Designing an antibody against a phage tail assembly chaperone-like protein

This site poses a problem of mixed chemistry: oily side chains lie among charged and polar ones, across helices and loops. A binder can gain by shielding oily surface from water, but it pays for covering a charge unless it supplies a partner. The target is a phage tail assembly chaperone-like domain-containing protein from a Rhodobiaceae bacterium, possibly just one domain of it.

Target sequence: MSKTIVNLTNPGKDPVDGDEIEERQGSLTINYTYLKSSETEDDKARFWRDMELKNTDPMASIPDWPNRDKYLAYRTKLRDWPSTSDFPDTKPTL

Starting antibody Fv, heavy and light variable domains: VH: QVQLVQSGAEVRKPGASVKVSCKASGDDFDFYSYSWVRQAPGQGLEWMGSISLFSGFTAYAQKFQGRVTITADESTSTAYMELSSLRSEDTAIYYCARIFFGDYGFDSWGKGTLVTVSS VL: DIQMTQSPSTLSASIGDRVTITCRASEGIHEFLAWYQQKPGKAPKLLIYKASNLQSGAPSRFSGSGSGTDFTLTISSLQPDDFATYYCQQAFGPTRTFGGGTKLEIK

Predicted structure:
């Protein structure tokens, strides 16, 4: 199952500014208010970064996860990314 | 429902290499991790390795380390597996399988690619 | 790599039976275990993920349990469609390992 977008304010219709949106990506759900300006490359990069932080939460929270230190360092890169010259063009890697 | 379309059957001689492709339909190629799993005739499933489109991280089973290379091409939505130094025991069906990031089970599988290694 | 020991290798059962298949990991994997069903000539199909979560579309007679090293797949009342080979697979850390499989045959 891939990404699913639900317009909570106007079901079945394309979003307009102010609509409440629910996105589901696998087991993750994110809710937000739609703004057309949020379609910038910066906004797409922040969304990806936020998703990757959520995906790596188990690696951070489980002490015996293999290579946990690498995931902790990776998460620091993810958090710092928007303040670097690499943002939004070059995603951090593990 | 996404489909994983694999390249056709291959015949190779011992010592050669083979490269199998797996094309994903849909616009969400980079939300997945792609794995290669093989199954020799009458045998069980054997995980070979994977590539994450999020982190770019690759992982390989110890048995295949050094012989297998897994790559992806985002522009064509295609994952690849190359196995080198082929032997007769590498004769198998090679499946690509994928998992949505953050999940822990392969929910989509290709139909498999038969690779036959014979002299 | 983490080893997965699956038992029994072959199981004969009758329609309506309660069936259990077990899988043991060589080290603790928490709940990161999946179960698959495979029929001849077909790709495997995911049944259970994270030890106990039933995959969408899988019949409710399938259930999974366990954590750490010992895991069980249960079929509460065997149906004709359930004769297949079953595999467990660990998903803890960067690599994956399948168990050796359990072939479920009609008695």
């Amino acid at each position: 199952m891939s990404k699913t977008i639900v317009n909570l304010t106007n079901p079945g219709k394309d979003p307009v500014d102010g609509d409440e949106i629910e996105e589901r990506q696998g087991s993750l759900t994110i809710n937000y208010t739609y703004l057309k300006s949020s379609e910038t490359e910066d906004d797409k990069a922040r969304f990806w970064r936020d998703m990757e932080l959520k995906n790596t939460d188990p690696m951070a929270s489980i002490p015996d996860w293999p290579n946990r230190d690498k995931y902790l360092a990776y998460r620091t890169k993810l958090r710092d990314w928007p303040s670097t010259s690499d943002f939004p063009d070059t995603k951090p890697t593990l | 429902q996404v489909q994983l379309v694999q390249s056709g059957a291959e015949v190779r001689k011992p010592g050669a290499s083979v490269k199998v492709s797996c094309k994903a339909s849909g616009d969400d190629f980079d939300f997945y991790s792609y794995s290669w799993v093989r199954q020799a005739p009458g045998q069980g499933l054997e995980w070979m390795g994977s590539i994450s489109l999020f982190s770019g991280f690759t992982a390989y089973a110890q048995k295949f380390q050094g012989r297998v290379t897994i790559t992806a091409d985002e522009s064509t939505s295609t994952a690849y597996m190359e196995l080198s130094s082929l032997r007769s025991e590498d004769t198998a069906i090679y499946y690509c399988a994928r998992i949505f990031f953050g999940d822990y089970g392969f929910d989509s599988w290709g139909k498999g690619t038969l690779v036959t290694v014979s002299s | 790599d983490i080893q997965m020991t699956q038992s029994p290798s072959t199981l004969s059962a009758s329609i309506g039976d309660r069936v259990t298949i077990t899988c043991r990991a060589s080290e603790g994997i928490h709940e990161f275990l999946a179960w698959y069903q495979q029929k001849p000539g077909k790709a495997p199909k995911l049944l259970i993920y994270k030890a106990s979560n039933l995959q969408s579309g899988a019949p409710s007679r399938f259930s999974g349990s366990g954590s750490g090293t010992d895991f069980t797949l249960t079929i509460s009342s065997l149906q004709p469609d359930d004769f297949a080979t079953y595999y467990c697979q660990q998903a803890f850390g960067p690599t994956r390992t399948f168990g050796g499989g359990t072939k479920l045959e009609i008695k």

All structures and binding outcomes here are computed, with no experiment behind them. Numbering runs sequentially along each chain rather than following an antibody scheme. Each round edits the best design so far, called the incumbent, and is compared with it.

Round 1. Does light-chain Pro94Trp weaken or strengthen binding? Prediction: neither; it is steady. In CDR-L3, the proline rests against target Pro66. Tryptophan instead reaches target Asn67, Lys70, Tyr71 and Leu94, and hydrogen-bonds to Tyr71. Meanwhile the heavy chain loses contacts with target Trp48, Asn55 and Met1, which may cancel the gain. The starting design remains the incumbent.

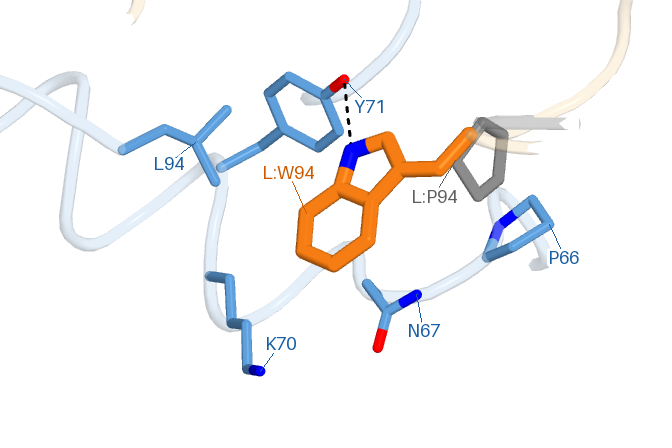
Light-chain Pro94Trp near target Pro66, Asn67, Lys70, Tyr71 and Leu94, with the old side chain gray, the new one orange and target residues blue. In every panel, a dashed line is a polar contact in that particular model; some don't hold up in repeat predictions, and the text doesn't count them.

Round 2. True or false: a variant with heavy-chain Tyr32Arg and light-chain Ala91Pro binds about as well as the incumbent? Prediction: false; it binds far worse. The CDR-H1 tyrosine only grazes target Met1 and Ser2, and the CDR-L3 alanine grazes target Trp65. The variant has no reliable modelled position on the target. Either edit might disturb a loop's shape, and both are dropped.

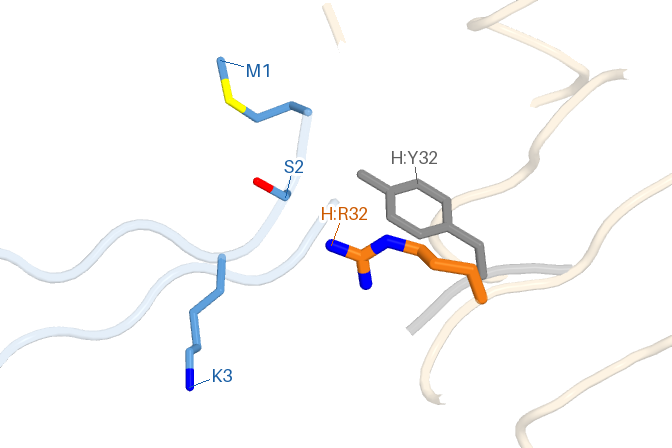
Heavy-chain Tyr32Arg, laid onto the earlier pose, near target Met1, Ser2 and Lys3.

Round 3. Are heavy-chain Phe54Met and Tyr104Phe likely to strengthen binding? Prediction: yes, likely. In CDR-H2, methionine keeps phenylalanine's contacts with target Trp48 and Glu52, adds Met51, and forms a backbone hydrogen bond to Tyr74. In CDR-H3, the ring without its hydroxyl still meets target Trp65 and now also Pro58 and Met59. A flexible chain and a less polar ring plausibly suit these oily neighbours, though their shares cannot be separated. Both edits carry forward.

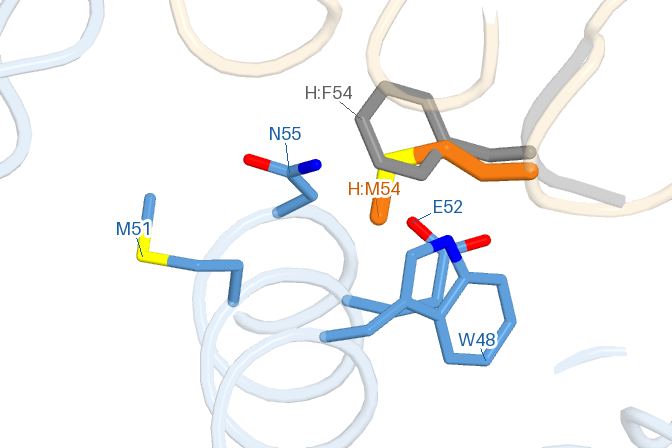
Heavy-chain Phe54Met near target Trp48, Met51, Glu52 and Asn55.

Round 4. With light-chain Pro94Asp, does the binder become less sticky toward the target? Prediction: no, it becomes stickier. Aspartate trades proline's contact with target Pro66 for hydrogen bonds to Asn67 and Tyr71 and a salt bridge with Lys70. The heavy chain loses its bond to target Tyr74 and its contacts with Gly26. Since tryptophan reaches this patch without benefit, matching its charge probably matters more than filling it. Aspartate joins the incumbent.

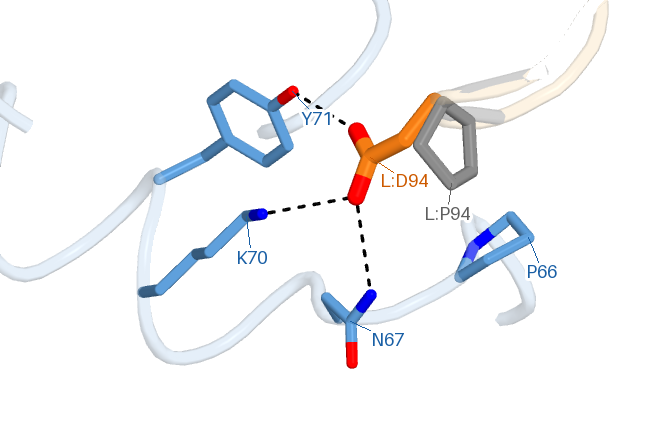
Light-chain Pro94Asp near target Pro66, Asn67, Lys70 and Tyr71.

Round 5. Up, down or flat: how do heavy-chain Asp30Glu and Phe31Met affect binding? Prediction: flat. In CDR-H1, aspartate has a backbone hydrogen bond to target Trp48 and a salt bridge with Lys91, and glutamate keeps neither. Methionine retains phenylalanine's contact with target Met51 but loses Phe47 and Trp48. These contacts may be dispensable, or offset by new ones at target Gly26 and Tyr71. Neither edit is kept.

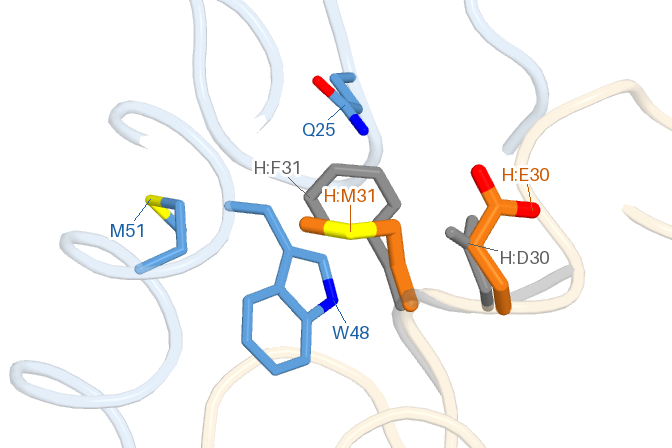
Heavy-chain Asp30Glu and Phe31Met near target Gln25, Trp48 and Met51.

Round 6. Does light-chain Phe92Val weaken or strengthen binding? Prediction: it weakens it. The CDR-L3 phenylalanine lies across target Asp64, Trp65 and Pro66, whereas valine reaches only Trp65. Light-chain His30 also stops nestling against target Asp64. Valine is still hydrophobic, so the likely loss is the ring's broad, flat surface. Phenylalanine stays.

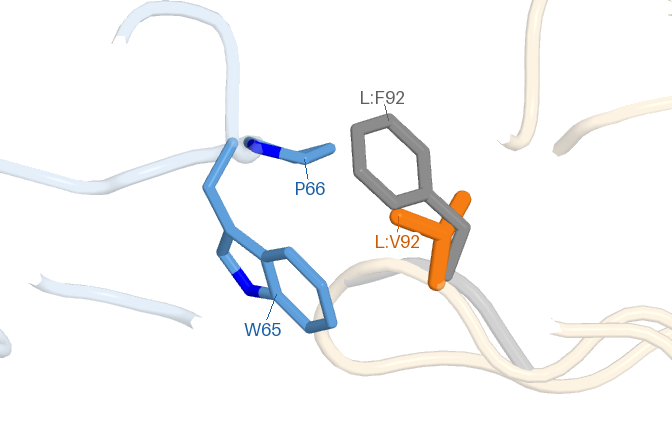
Light-chain Phe92Val near target Trp65 and Pro66.

Round 7. True or false: a variant with heavy-chain Met54Phe and light-chain Phe92Ser binds about as well as the incumbent? Prediction: false; it binds far worse. The restored heavy-chain phenylalanine meets the same target residues as methionine: Trp48, Met51 and Glu52. Serine gives up the light-chain ring's hold on target Asp64 and Pro66 and only brushes Trp65. That echoes round 6, although the heavy-chain edit may contribute. Both are discarded.

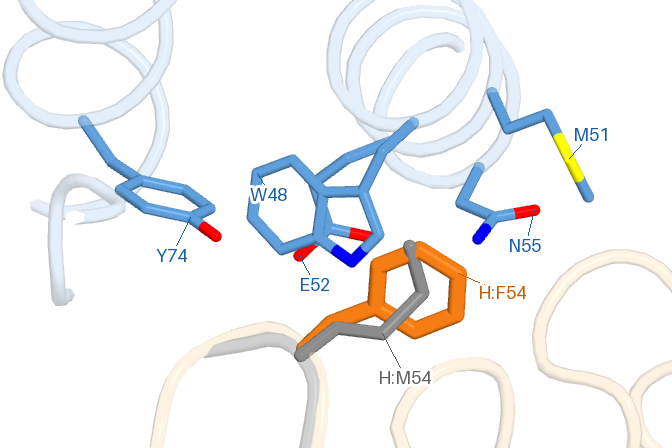
Heavy-chain Met54Phe near target Trp48, Met51, Glu52, Asn55 and Tyr74.

Round 8. Is light-chain Ala91Ser likely to strengthen binding? Prediction: no, probably neutral. Both side chains make only glancing contact with target Trp65, and the added hydroxyl finds no partner on the target. This CDR-L3 position seems to tolerate a small change while gaining nothing from it. Alanine stays.

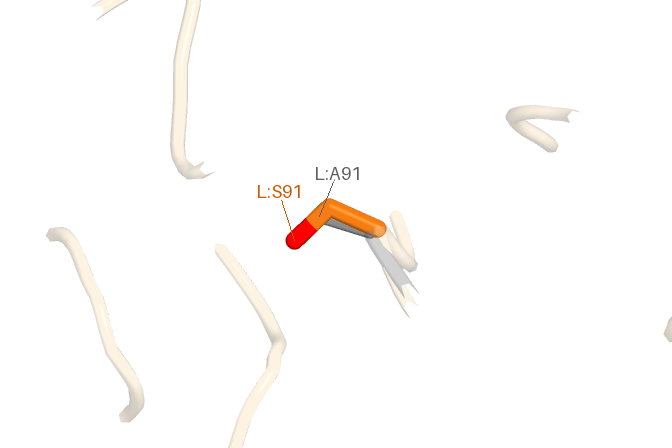
Light-chain Ala91Ser, with no target residue close enough to be drawn.

Round 9. With heavy-chain Ser55Trp and light-chain Phe92Met, does the binder become less sticky? Prediction: yes, much less sticky. The CDR-H2 serine sits against target Tyr74 and Leu94, with a backbone-to-backbone hydrogen bond to Leu94. Tryptophan loses that bond while adding contacts with target Met59 and Tyr71 and a hydrogen bond to Glu52. Methionine keeps the light-chain ring's neighbours, but CDR-H1 loses target Phe47, Trp48 and Lys91. The bulky tryptophan may displace the heavy chain, though methionine could also fit less well. Neither is kept.

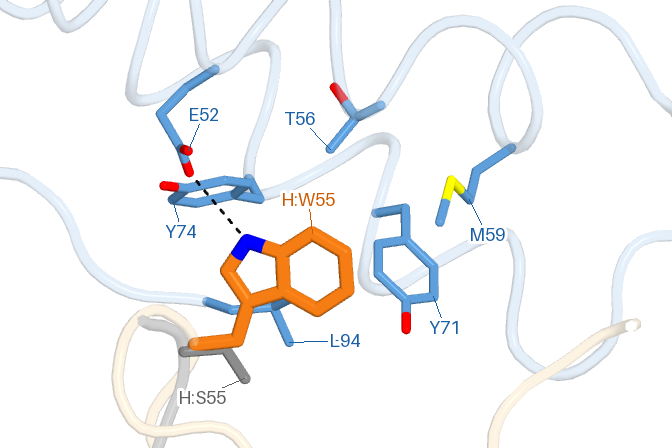
Heavy-chain Ser55Trp near target Glu52, Thr56, Met59, Tyr71, Tyr74 and Leu94.

Round 10. Up, down or flat: how do heavy-chain Met54Lys and light-chain Asp94Gln affect binding? Prediction: sharply down. Lysine gains a salt bridge with target Glu52 but abandons methionine's contacts with Trp48 and Met51. Glutamine keeps the hydrogen bonds to target Asn67 and Tyr71 and adds one to the Pro66 backbone, yet loses the Lys70 salt bridge. The new polar links apparently cannot repay the lost packing and charge pairing together. The incumbent stands.

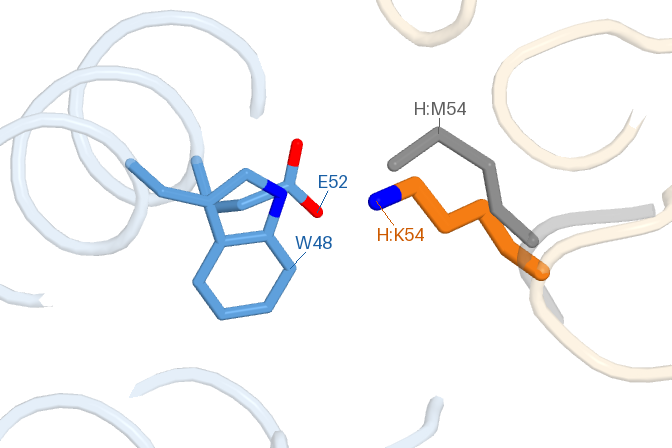
Heavy-chain Met54Lys near target Trp48 and Glu52.

Round 11. Do light-chain Phe92His and Gly93Pro weaken or strengthen binding? Prediction: they weaken it greatly. In the incumbent, the phenylalanine covers target Asp64 through Pro66, and the glycine skims Trp65 and Pro66. The variant cannot be placed with confidence, so its contacts offer no explanation. Histidine is more polar, and proline forbids many backbone angles open to glycine, so either could upset CDR-L3. Both are dropped.

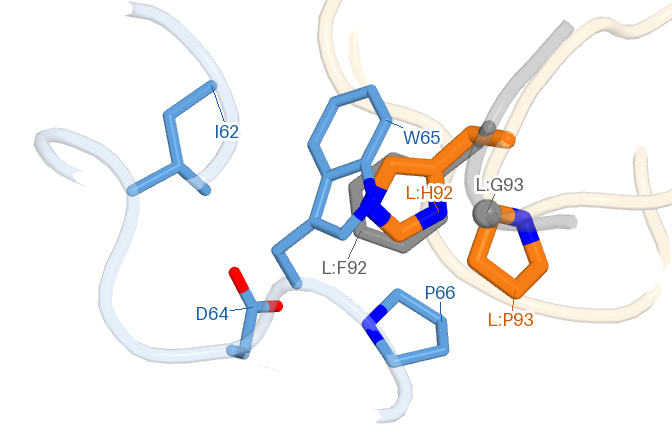
Light-chain Phe92His and Gly93Pro, laid onto the earlier pose, near target Ile62, Asp64, Trp65 and Pro66.

Round 12. True or false: the heavy-chain Phe100Ile variant and the incumbent bind about equally? Prediction: true, about equally. This CDR-H3 phenylalanine has no persistent target contact in the incumbent, while isoleucine touches target Gln25. Heavy-chain Asp30 switches its salt bridge from target Lys91 to Lys3, and CDR-H1 gains Ser2 but loses Phe47. This edge of the interface seems able to rearrange at little cost. Phenylalanine stays.

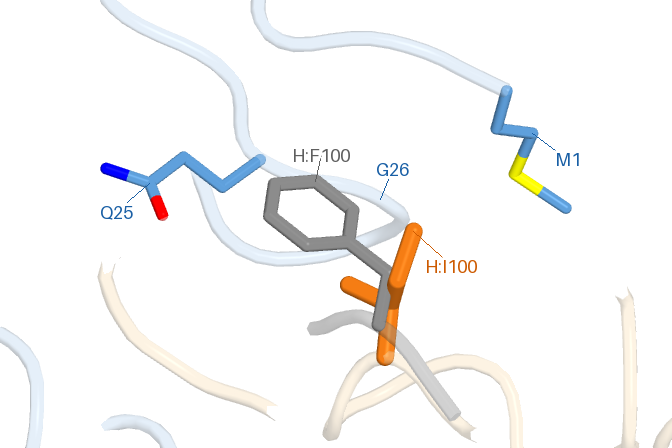
Heavy-chain Phe100Ile near target Met1, Gln25 and Gly26.

Round 13. Are heavy-chain Ser55Val and light-chain Ala91Glu likely to strengthen binding? Prediction: no, they probably weaken it. Valine preserves serine's contacts with target Tyr74 and Leu94, including the backbone bond. Glutamate loses alanine's faint touch on target Trp65, and the heavy chain loses contacts with target Phe47, Lys70 and Lys91. A charge with no target partner or a crowded CDR-H2 could be responsible. Neither edit is kept.

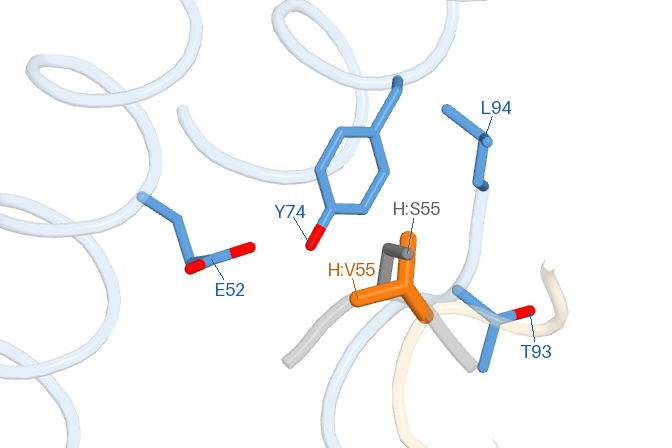
Heavy-chain Ser55Val near target Glu52, Tyr74, Thr93 and Leu94.

Round 14. With light-chain His30Ser and Phe32Tyr, does the binder become less sticky? Prediction: yes, less sticky. In CDR-L1, histidine lies against target Ile62 and Asp64 and hydrogen-bonds to Asp64, whereas serine scarcely reaches Ile62. Tyrosine keeps phenylalanine's contacts with target Pro58, Ile62 and Trp65. Losing histidine is the more visible cause, but a hydroxyl in this oily patch may cost something too. The incumbent is unchanged.

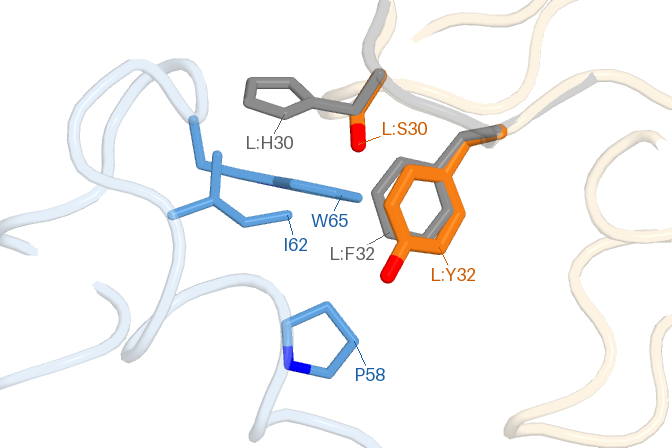
Light-chain His30Ser and Phe32Tyr near target Pro58, Ile62 and Trp65.

Round 15. Up, down or flat: how do heavy-chain Ser55Leu and light-chain Phe92Lys affect binding? Prediction: far down. Leucine keeps serine's contacts with target Tyr74 and Leu94 and the backbone bond. Lysine spans target Asp64, Trp65 and Pro66 as the ring does, even adding a salt bridge with Asp64. Some contacts elsewhere slip, including those with target Phe47 and Lys70, but these hardly explain so large a drop. A charged chain may replace a ring poorly, or leucine may crowd its site. Both are discarded.

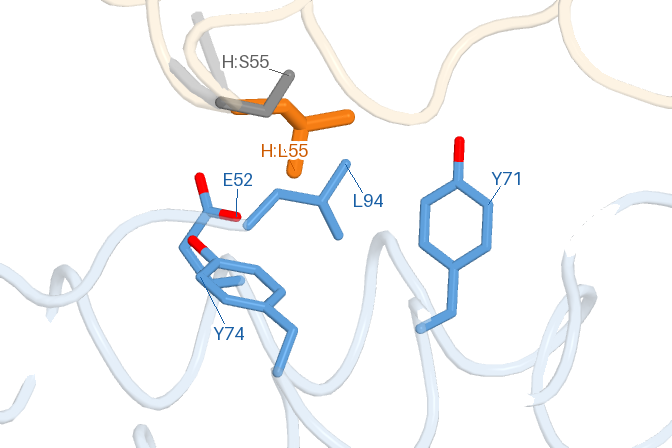
Heavy-chain Ser55Leu near target Glu52, Tyr71, Tyr74 and Leu94.

Round 16. Do heavy-chain Ser55Tyr and Phe57Gly weaken or strengthen binding? Prediction: they weaken it. Tyrosine retains serine's contacts and adds packing and a hydrogen bond with target Tyr71. Glycine removes the CDR-H2 ring that leans on target Lys70 and Leu94. The new ring apparently fails to replace the old one, and its bulk may be a burden in itself. Neither edit carries forward.

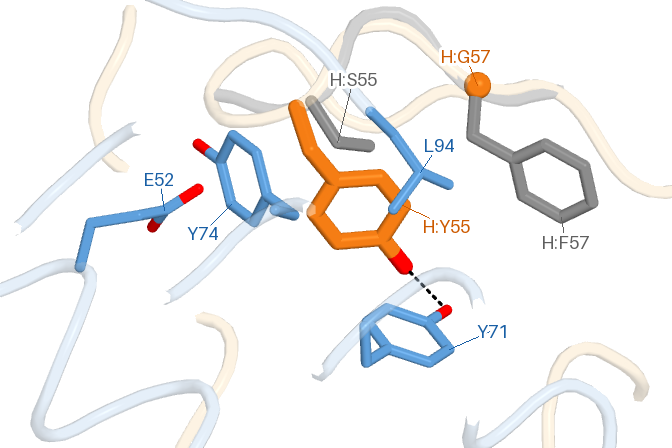
Heavy-chain Ser55Tyr and Phe57Gly near target Glu52, Tyr71, Tyr74 and Leu94.

Round 17. True or false: a variant with light-chain Phe32Ile and Asp94Leu binds about as well as the incumbent? Prediction: false; it binds far worse. Isoleucine keeps target Trp65 but loses the ring's contacts with Pro58 and Ile62. Leucine only brushes target Asn67 and Tyr71, forfeiting aspartate's hydrogen bonds and its Lys70 salt bridge. Thinner packing and lost polar pairing probably both matter. The incumbent stands.

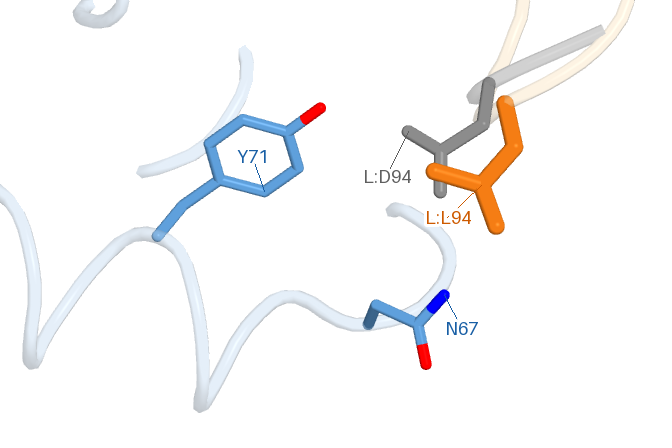
Light-chain Asp94Leu near target Asn67 and Tyr71.

Round 18. Are heavy-chain Ile99Gly and Asp103Asn likely to strengthen binding? Prediction: yes, likely. Neither original CDR-H3 residue holds a lasting target contact in the incumbent. Glycine makes none either, asparagine just grazes target Ser27, and heavy-chain Phe100 regains target Gly26. These contacts do little to explain the gain. Glycine may let the loop settle differently, or removing a charge may ease its approach to the target. Both edits are kept.

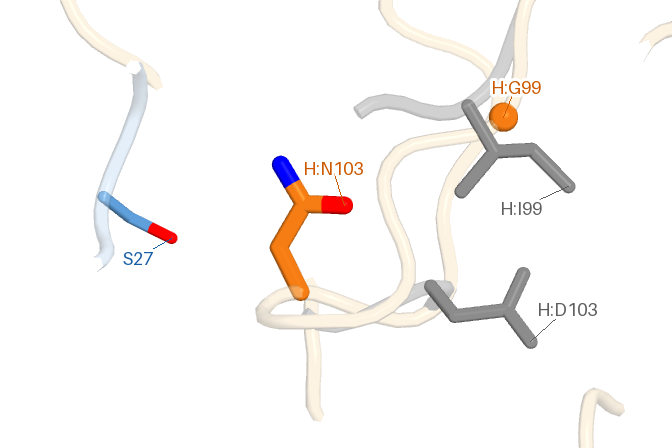
Heavy-chain Ile99Gly and Asp103Asn near target Ser27.

The best design overall is the one from round 18, carrying heavy-chain Phe54Met, Ile99Gly, Asp103Asn and Tyr104Phe with light-chain Pro94Asp. It is predicted to bind far better than the start, and its modelled interface is moderately confident.

Final design: VH: QVQLVQSGAEVRKPGASVKVSCKASGDDFDFYSYSWVRQAPGQGLEWMGSISLMSGFTAYAQKFQGRVTITADESTSTAYMELSSLRSEDTAIYYCARGFFGNFGFDSWGKGTLVTVSS VL: DIQMTQSPSTLSASIGDRVTITCRASEGIHEFLAWYQQKPGKAPKLLIYKASNLQSGAPSRFSGSGSGTDFTLTISSLQPDDFATYYCQQAFGDTRTFGGGTKLEIK

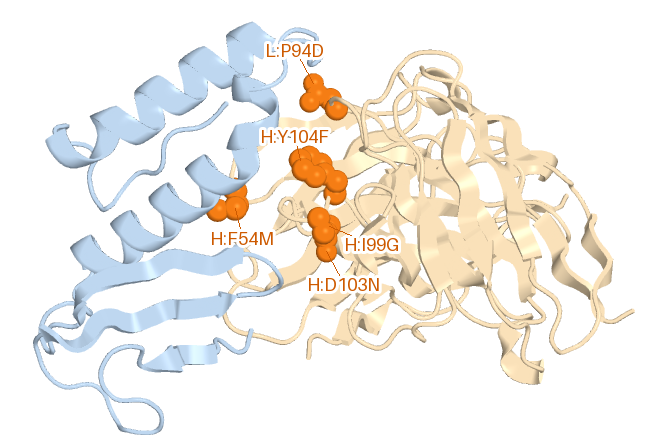
The whole final complex, target pale blue and binder pale orange, with side chains that differ from the start as orange spheres.

What does this target want from a binder? The predictions favor aromatic cover for the stretch from target Pro58 to Pro66, centred on Trp65. Light-chain Phe92 has the clearest support, joined by light-chain Phe32 and heavy-chain Phe104, while light-chain His30 supplies a hydrogen bond to target Asp64. Beside that patch, they favor a negative charge at light-chain position 94, paired with target Lys70 and hydrogen-bonded to Tyr71.

In CDR-H2, the predictions favor hydrophobic Met54 against target Trp48, a small Ser55 with its backbone bonded to target Leu94, and Phe57 alongside. CDR-H3 fares better with Gly99 and a neutral Asn103. These heavy-chain preferences all rest on paired edits, so each is tentative. Heavy-chain positions 30, 31 and 100 appear more forgiving.

The changes to avoid, on these predictions, are replacing the light-chain rings with smaller or charged side chains, enlarging heavy-chain Ser55, and putting proline at light-chain position 91 or 93. Extra contacts alone are a poor guide: the favored salt bridge faces target Lys70, while those gained by giving up a hydrophobic side chain appear only in designs predicted to bind worse.